Client: Which surface of the target, the YjcQ protein from Dethiosulfovibrio, does this nanobody cover?

Target: MMKLETKELVLVAIYTEYQKDLPKMESISPDSIGIDPQLFNVAICKLDNEGYIRDAVMVFAGDEAFPVVVRTSKVKITNTGIEYIEGLFEIERSSRRYDKVRKVAEKLVDNVASQVLIGYITQVLAGF

Starting nanobody: EVQLVESGGGLVQAGGSLRLSCVASGINIGNGMTAWYRQPPGNERDWVATIGKSKTFYADSVKGRFTVSRDNAKNTLYLQMNSLEPEDTATYYCWDPPSPIWGQGTLVTVSS

In silico complex, binder last:
């Protein structure tokens, strides 16, 4: 059974959006993927620090270690982030983008309870 | 060849119920993920419900009113729609991710 941390749920959502012809990374938000806003902000910060994404806009209040505001519109998934997700989901690099998203959805639907995340990923599949 | 054929739509008064069917051929829907979508008149296609091997998921707008299920003996997916509202008026489609084609759908019209 696949066990995913919050940062991995956020990364897989970013990976899924990346597969679209015209990705709109601003669509990746706490509400749109069903993740607590503070946990989402921490996850983005961790993903950026670990080199899985870049160009997130993060705003920190005072001496806070993690951002209080995150904007995703310019976020890019890095090759390291892509490889991490594809390794985790056993996705072949040469697979068609539709098949990559399908494999993500199929592996998550029986392992994740989030109505919103499953709805997001399933909607992306319908758009291909 | 995989085919998914929707049926069971019609005209119903608000508060009423309908049961939609999606008959599959060329694939065993009991072993995979499949979903219901709807397209309201003049609007984009929206996700309604997803059924996996063991779990079901619903859009907030239908949760508690709609139930997705399947009958493996008939290779058929169902959508039970209760407490229908005029906003539920749409053409309903089933979707099977291994075969990314859409059928004709089935029209549900909910009158006030």
């Amino acid at each position: 059974m696949m066990k995913l941390e919050t940062k991995e749920l956020v990364l897989v959502a970013i990976y899924t959006e990346y597969q679209k012809d015209l990705p709109k990374m601003e669509s990746i938000s706490p509400d749109s993927i069903g993740i607590d806003p503070q946990l989402f902000n921490v996850a983005i910060c961790k993903l950026d620090n670990e080199g899985y994404i870049r160009d997130a806009v993060m705003v920190f209040a005072g001496d806070e270690a993690f951002p209080v505001v995150v904007r995703t519109s310019k976020v890019k998934i890095t090759n390291t982030g892509i490889e991490y997700i594809e390794g985790l989901f056993e996705i072949e690099r040469s697979s068609r983008r539709y098949d990559k998203v399908r494999k993500v959805a199929e592996k998550l639907v029986d392992n994740v309870a989030s109505q919103v995340l499953i709805g997001y990923i399933t909607q992306v599949l319908a758009g291909f | 060849e995989v085919q998914l054929v929707e049926s069971g739509g019609g005209l119903v008064q608000a508060g009423g119920s309908l049961r939609l069917s999606c008959v599959a051929s060329g694939i065993n829907i009991g072993n995979g993920m499949t979903a219901w979508y709807r397209q309201p008149p003049g609007n984009e296609r929206d996700w309604v419900a997803t059924i996996g091997k063991s779990k079901t998921f619903y859009a907030d707008s239908v949760k508690g009113r709609f139930t997705v299920s399947r009958d493996n003996a008939k290779n058929t997916l169902y959508l039970q729609m209760n407490s229908l509202e005029p906003e539920d008026t749409a053409t309903y489609y089933c979707w099977d991710p291994p075969s990314p084609i859409w059928g004709q759908g089935t029209l549900v019209t909910v009158s006030s």

Consultant: It covers the target's C-terminal helices and their connecting loop, from Tyr98 to Ala126, where nonpolar Val109 and Ile118 lie among polar Asp110, Gln115 and Thr122. Numbering is sequential along each chain, not by an antibody scheme. All structures and binding changes here are computed predictions, not measurements. Each round mutates the best binder so far, called the template.

Client: The first round makes P97S and P100Q in CDR3. Both prolines contact target Tyr98, and Pro97 also rests against target Arg102 and Leu125. Which is predicted to bind more tightly, variant or template?

Consultant: The variant, which becomes the template. Ser97 keeps a backbone hydrogen bond to Tyr98 and the Arg102 contact but leaves Leu125, while Gln100 still meets Tyr98. Removing prolines may relax the loop, though neither mutation can be credited alone.

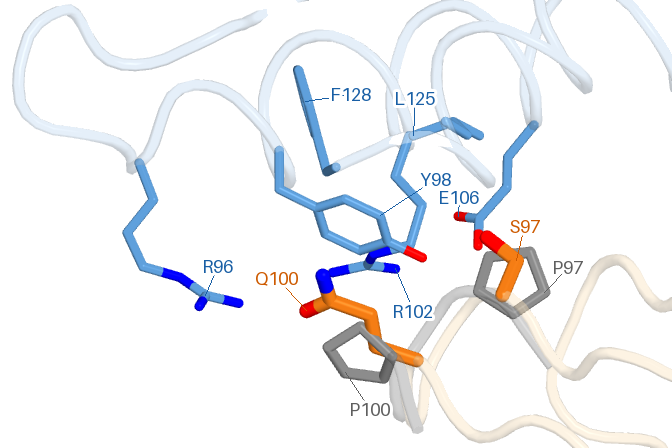
P97S and P100Q near target Tyr98 and Arg102, with old side chains gray, new ones orange and target residues blue. The close-ups each come from a single predicted structure, whose polar contacts are dashed; a bond that most other predictions lack is treated as absent in the text.

Client: In CDR2, Thr50 touches target Ile118 and hydrogen-bonds to Thr122, while Thr56 grazes target Gln115. Gain, loss or no change from T50S with T56V?

Consultant: A large predicted loss. Ser50 only brushes Thr122, and Val56 has no stable contact. Threonine's methyl group may supply useful packing at position 50, but either mutation could be responsible.

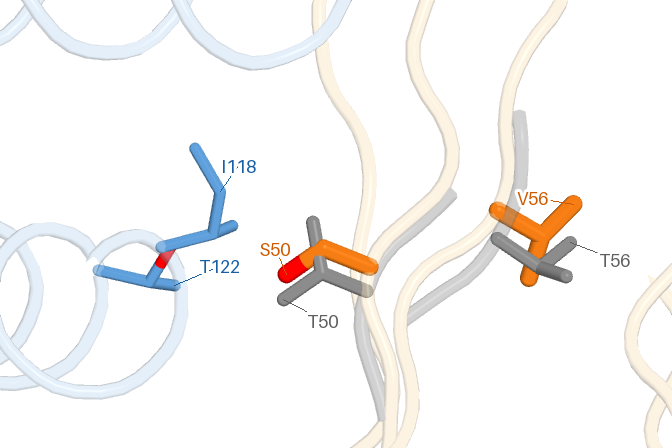
T50S and T56V with target Ile118 and Thr122.

Client: Gly52 in CDR2 just reaches target Val109. How would binding shift with G52A?

Consultant: It is predicted not to shift, so the template stays. Binder Ala52 and Lys55 now engage Val109, while binder Thr50 loses target Ile118. These changes may cancel out.

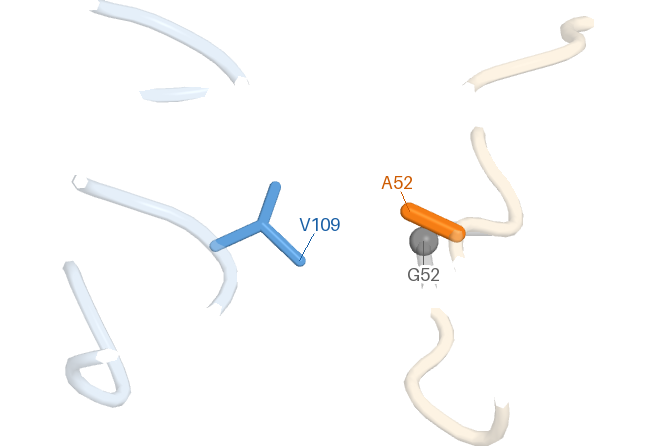
G52A beside target Val109.

Client: Next come F57Q, P98K and Q100F. Phe57 in CDR2 lies across target Val109, Ala113, Gln115 and Ile118. Binder Pro98 skims target Arg102 and Glu106, and Gln100 meets target Tyr98. Is this an improvement?

Consultant: No, it is predicted to be a big step backward. The variant cannot be placed reliably on the target, so its contacts are unknown. Putting a polar amide on a largely nonpolar patch at position 57 is a plausible cause.

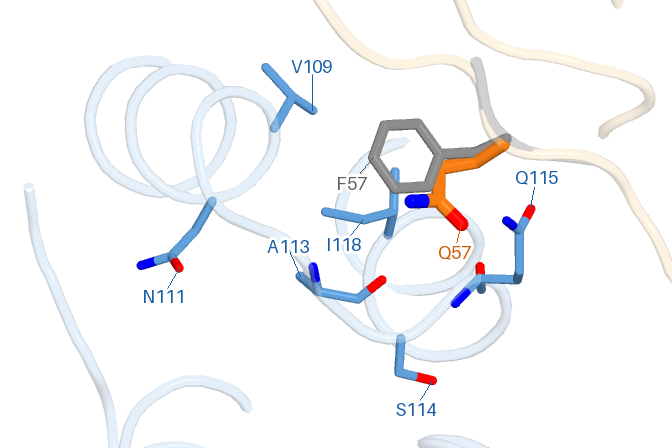
F57Q, laid onto the template's pose, near target Val109, Ala113 and Ile118.

Client: F57L and P98S alter the same ring and the same lightly touching proline. Is binding tightened or loosened?

Consultant: Loosened, by the look of the prediction. Leu57 keeps target Val109, Gln115 and Ile118 but misses Ala113, and Ser98 hardly reaches target Arg102. Hydrogen bonds appear elsewhere, but binder Trp47, Thr50 and Trp95 lose packing. Leucine may cover this patch less well than a flat ring.

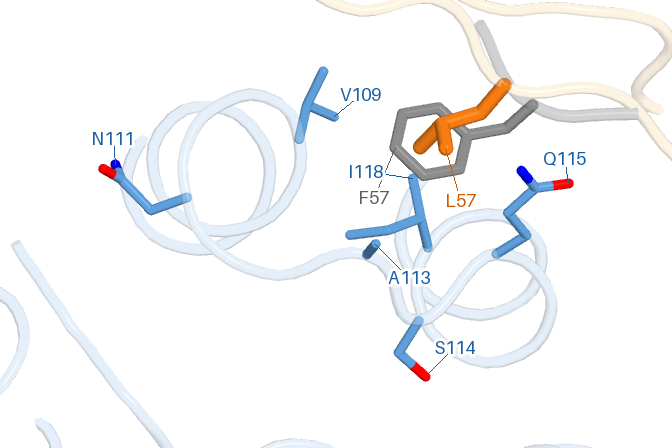
F57L with target Val109, Ala113, Gln115 and Ile118.

Client: Binder Thr56 only grazes target Gln115. Does the T56M variant lose affinity?

Consultant: No, predicted affinity is preserved, and the template is unchanged. Met56 makes the same marginal contact, suggesting that this side chain contributes little to the interface.

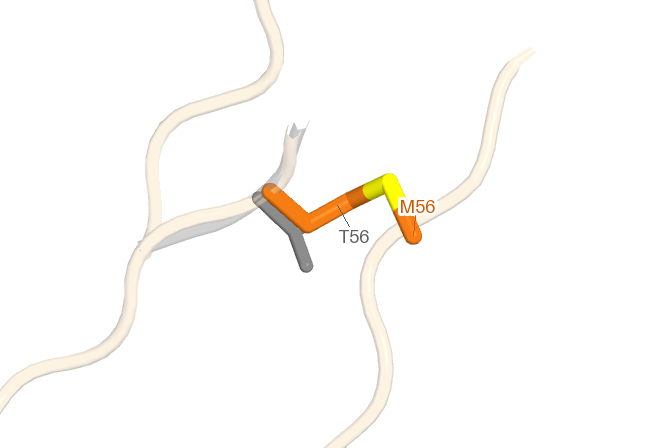
T56M, with no target residue close enough to draw.

Client: Binder Ser97 contacts target Arg102 and bonds to target Tyr98 through the backbone. Which binds more tightly, the S97N variant or the template?

Consultant: The template is predicted to. Asn97 keeps both contacts and adds a hydrogen bond to Tyr98, and binder Ser54 gains bonds to target Asp110. The contacts don't explain the loss, a reminder that extra hydrogen bonds need not help.

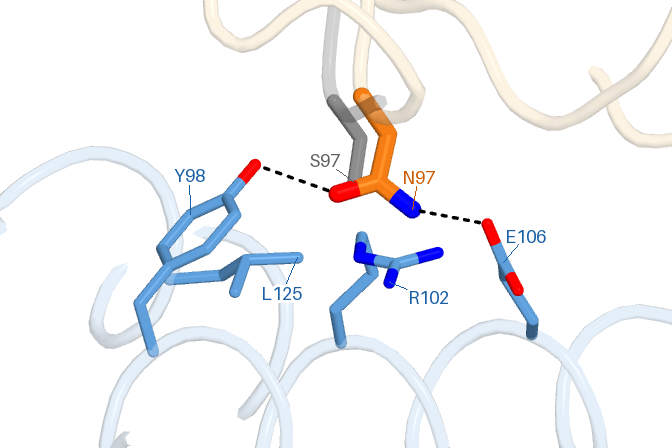
S97N near target Tyr98 and Arg102.

Client: Gly32 in CDR1 brushes target Glu106, Phe57 covers the target's Val109 patch, and Ser97 meets target Tyr98 and Arg102. Gain, loss or no change from G32L, F57L and S97G?

Consultant: A large computed loss, with no dependable binding arrangement. Losing the ring may contribute, and removing or adding glycine can reshape loops, but these effects cannot be separated.

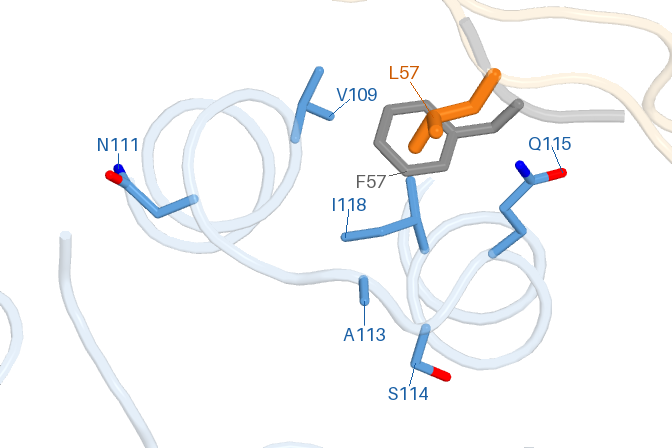
F57L beside target Val109, Ala113 and Ile118.

Client: How would binding shift with F57I and S97T, again at the binder positions facing the target's Val109 patch and its Tyr98 and Arg102?

Consultant: It is expected to weaken greatly. Thr97 keeps serine's contacts, but Ile57 misses target Ala113, and binder Tyr37, Trp47 and Thr50 lose packing on target Thr122 or Ile118. The resemblance to the Leu57 contacts points toward position 57, without proving it.

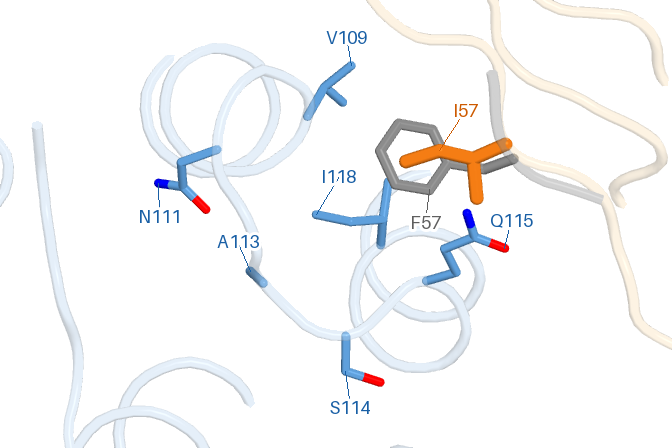
F57I with target Val109, Ala113 and Ile118.

Client: Now G32F, F57L and Y58R. Gly32 skims target Glu106, Phe57 covers its patch, and neighboring Tyr58 makes a backbone hydrogen bond to target Gln115. Does this improve on the template?

Consultant: No, the prediction is far worse. Phe32 scarcely reaches Glu106 despite its bulk, Leu57 again misses target Ala113, and Arg58 loses the hydrogen bond. This stretch of CDR2 probably sits less snugly.

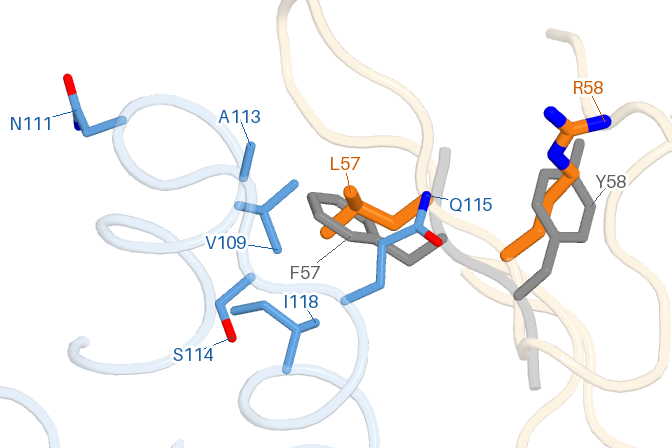
F57L and Y58R near target Ala113, Gln115 and Ile118.

Client: S97A removes the hydroxyl from the binder serine that meets target Tyr98 and Arg102. Is binding tightened or loosened?

Consultant: Tightened, according to the prediction, and this becomes the template. Ala97 retains both contacts, and binder Trp47 gains packing against target Gln123. A backbone hydrogen bond needs no polar side chain, so a small methyl group may fit without the cost of stripping water from serine or asparagine.

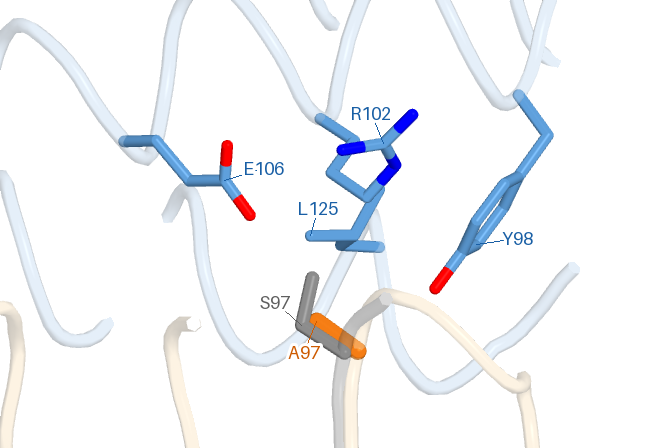
S97A beside target Tyr98, Arg102 and Leu125.

Client: Binder Thr50 touches target Ile118 and hydrogen-bonds to Thr122. Does the T50L variant lose affinity?

Consultant: Yes, predicted affinity is lost. Leu50 rests against target Val109 and Thr122 but gives up Ile118 and the hydrogen bond. Binder Met33 loses those same Val109 and Thr122 contacts, so leucine may be crowding it out.

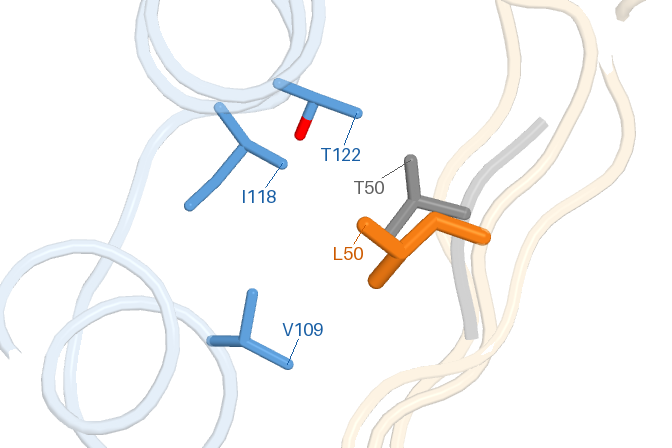
T50L among target Val109, Ile118 and Thr122.

Client: Trp95 in CDR3 now lies against target Thr122, Leu125 and Ala126. Between the W95V variant and the template, which binds more tightly?

Consultant: The template, by a wide predicted margin. The variant has no trustworthy placement on the target. Valine is nonpolar too, but probably much too small to span the end of this helix as tryptophan does.

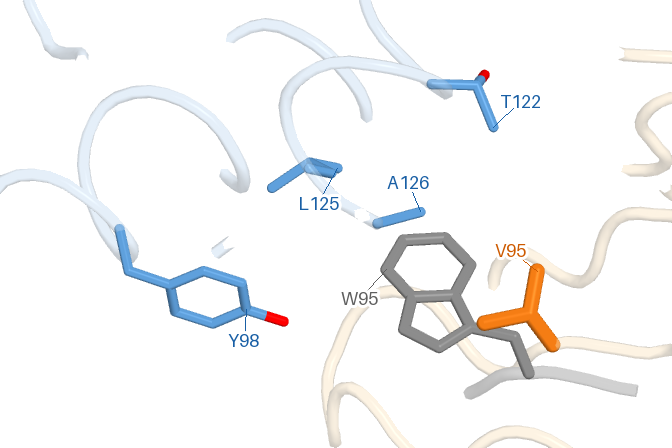
W95V with target Thr122, Leu125 and Ala126.

Client: Lys53 in CDR2 leans on target Asp110, Phe57 covers the target's Val109, Ile118 and the loop between, and Pro98 skims target Arg102 and Glu106. Gain, loss or no change from K53G, F57L and P98K?

Consultant: A large modelled loss. Gly53 nearly loses Asp110, Leu57 loses target Val112 through Ser114, and Lys98 only grazes Arg102. Thinner CDR2 packing is the likely reason.

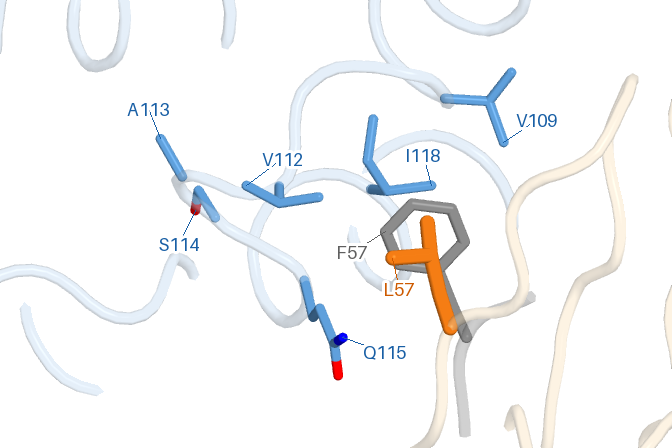
F57L near target Val109, Val112, Ala113 and Ser114.

Client: Met33 in CDR1 contacts target Ala105, Val109 and Thr122, and Trp95 covers target Thr122, Leu125 and Ala126. How would binding shift with M33R and W95E?

Consultant: It is predicted to weaken sharply, and no convincing complex emerges. Both mutations bring charge to largely nonpolar surfaces, where burial is probably costly. Since replacing Trp95 alone is already damaging, the effect of Arg33 is uncertain.

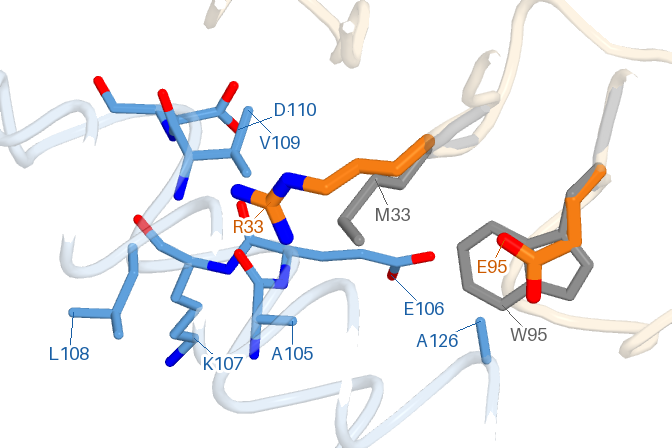
M33R and W95E, laid onto the template's pose, with target Ala105, Val109 and Ala126.

Client: Binder Lys53 leans on target Asp110, and binder Tyr58 has its backbone bond to target Gln115. Is K53Y with Y58Q an improvement?

Consultant: No, it is a major predicted setback. Tyr53 makes a backbone bond to Asp110 and Gln58 keeps the one to Gln115, so local contacts explain little. Losing positive charge beside Asp110 may matter, as may the contacts that binder Met33 and Tyr37 lose with target Thr122 and Gln123.

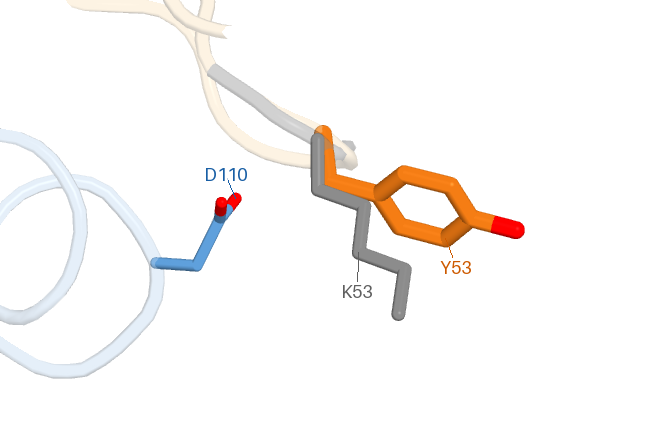
K53Y beside target Asp110.

Client: Binder Thr50 meets target Ile118 and Thr122, Lys55 in CDR2 skirts target Val109 through Val112, and Pro98 skims target Arg102 and Glu106. With T50I, K55R and P98K, is binding tightened or loosened?

Consultant: Tightened in the prediction, and all three enter the template. Ile50 packs against Thr122, Arg55 lies on target Asp110 and hydrogen-bonds to Val112's backbone, and Lys98 stays peripheral. Framework Asp60 and Lys63 gain bonds to target Gln115, though framework Tyr37 and Trp47 lose some contacts. Arginine's reach may secure the target loop, and isoleucine, unlike leucine, keeps threonine's branch near the backbone. No mutation is isolated here, however.

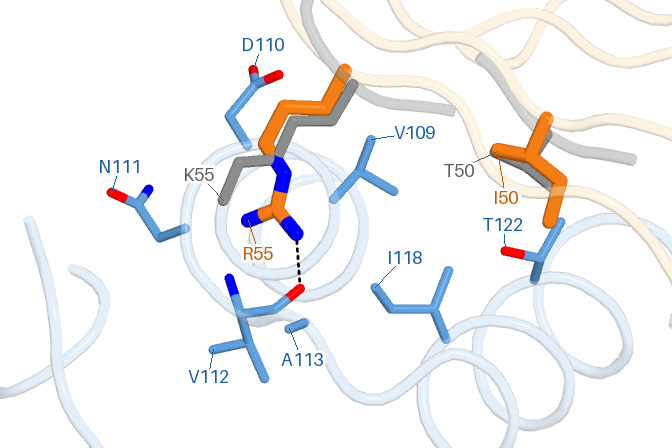
K55R and T50I with target Asp110, Val112 and Thr122.

Client: Binder Met33 contacts target Ala105, Glu106, Val109 and Thr122, Ile50 also meets that threonine, and Ala59 in CDR2 brushes target Gln115. Does a variant with M33F, I50S and A59L lose affinity?

Consultant: Yes, predicted affinity falls steeply. Phe33 trades Glu106 for target Leu125, Ser50 hardly reaches Thr122, and Leu59 makes no lasting contact. Binder Lys53 and Ser54 also lose their backbone bonds to target Asp110. Serine may again be too small at position 50, though it never appears alone.

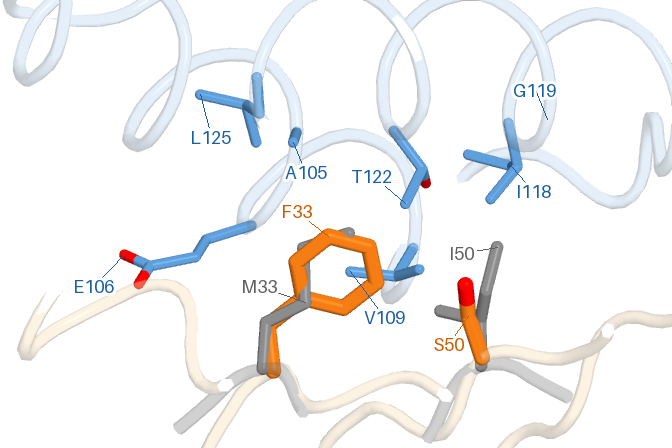
M33F and I50S near target Ala105, Val109, Thr122 and Leu125.

Client: Which design comes out best overall?

Consultant: The one carrying T50I, K55R, P97A, P98K and P100Q relative to the start. It is predicted to bind far better than the starting nanobody, with a confidently modelled interface.

Its sequence: EVQLVESGGGLVQAGGSLRLSCVASGINIGNGMTAWYRQPPGNERDWVAIIGKSRTFYADSVKGRFTVSRDNAKNTLYLQMNSLEPEDTATYYCWDAKSQIWGQGTLVTVSS

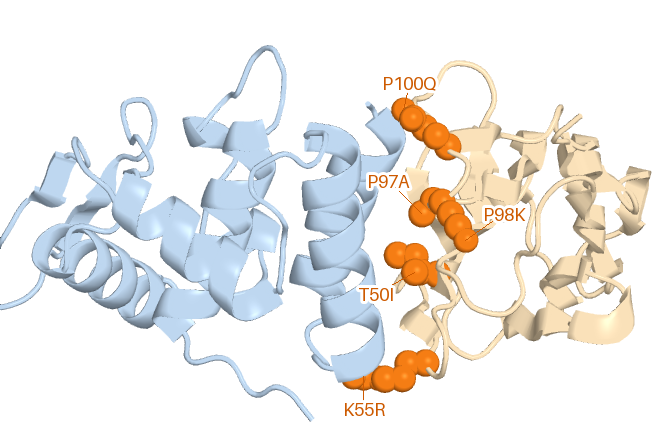
The final complex, with the target pale blue, the binder pale orange and side chains that differ from the start as orange spheres.

Client: So what does this target want from a binder?

Consultant: The predictions favor two aromatic anchors: Trp95 against target Thr122, Leu125 and Ala126, and Phe57 across target Val109, Ala113, Gln115 and Ile118. Only Trp95 is tested alone, but every variant lacking Phe57 fares worse. Between them, the favored designs keep nonpolar Met33 and a beta-branched residue, threonine or isoleucine, at binder position 50. Position 97 does best with small alanine facing target Tyr98 and Arg102.

Around this core, the best model places binder Lys53, Ser54 and Arg55 at target Asp110, and bonds binder Tyr58, Asp60 and Lys63 to target Gln115. Framework Tyr37, Trp47 and Trp102 line the target's last helix. The predictions argue against shrinking the anchors or making them polar, against leucine and probably serine at 50, and against asparagine at 97. They tend to favor preserving close packing over simply adding hydrogen bonds.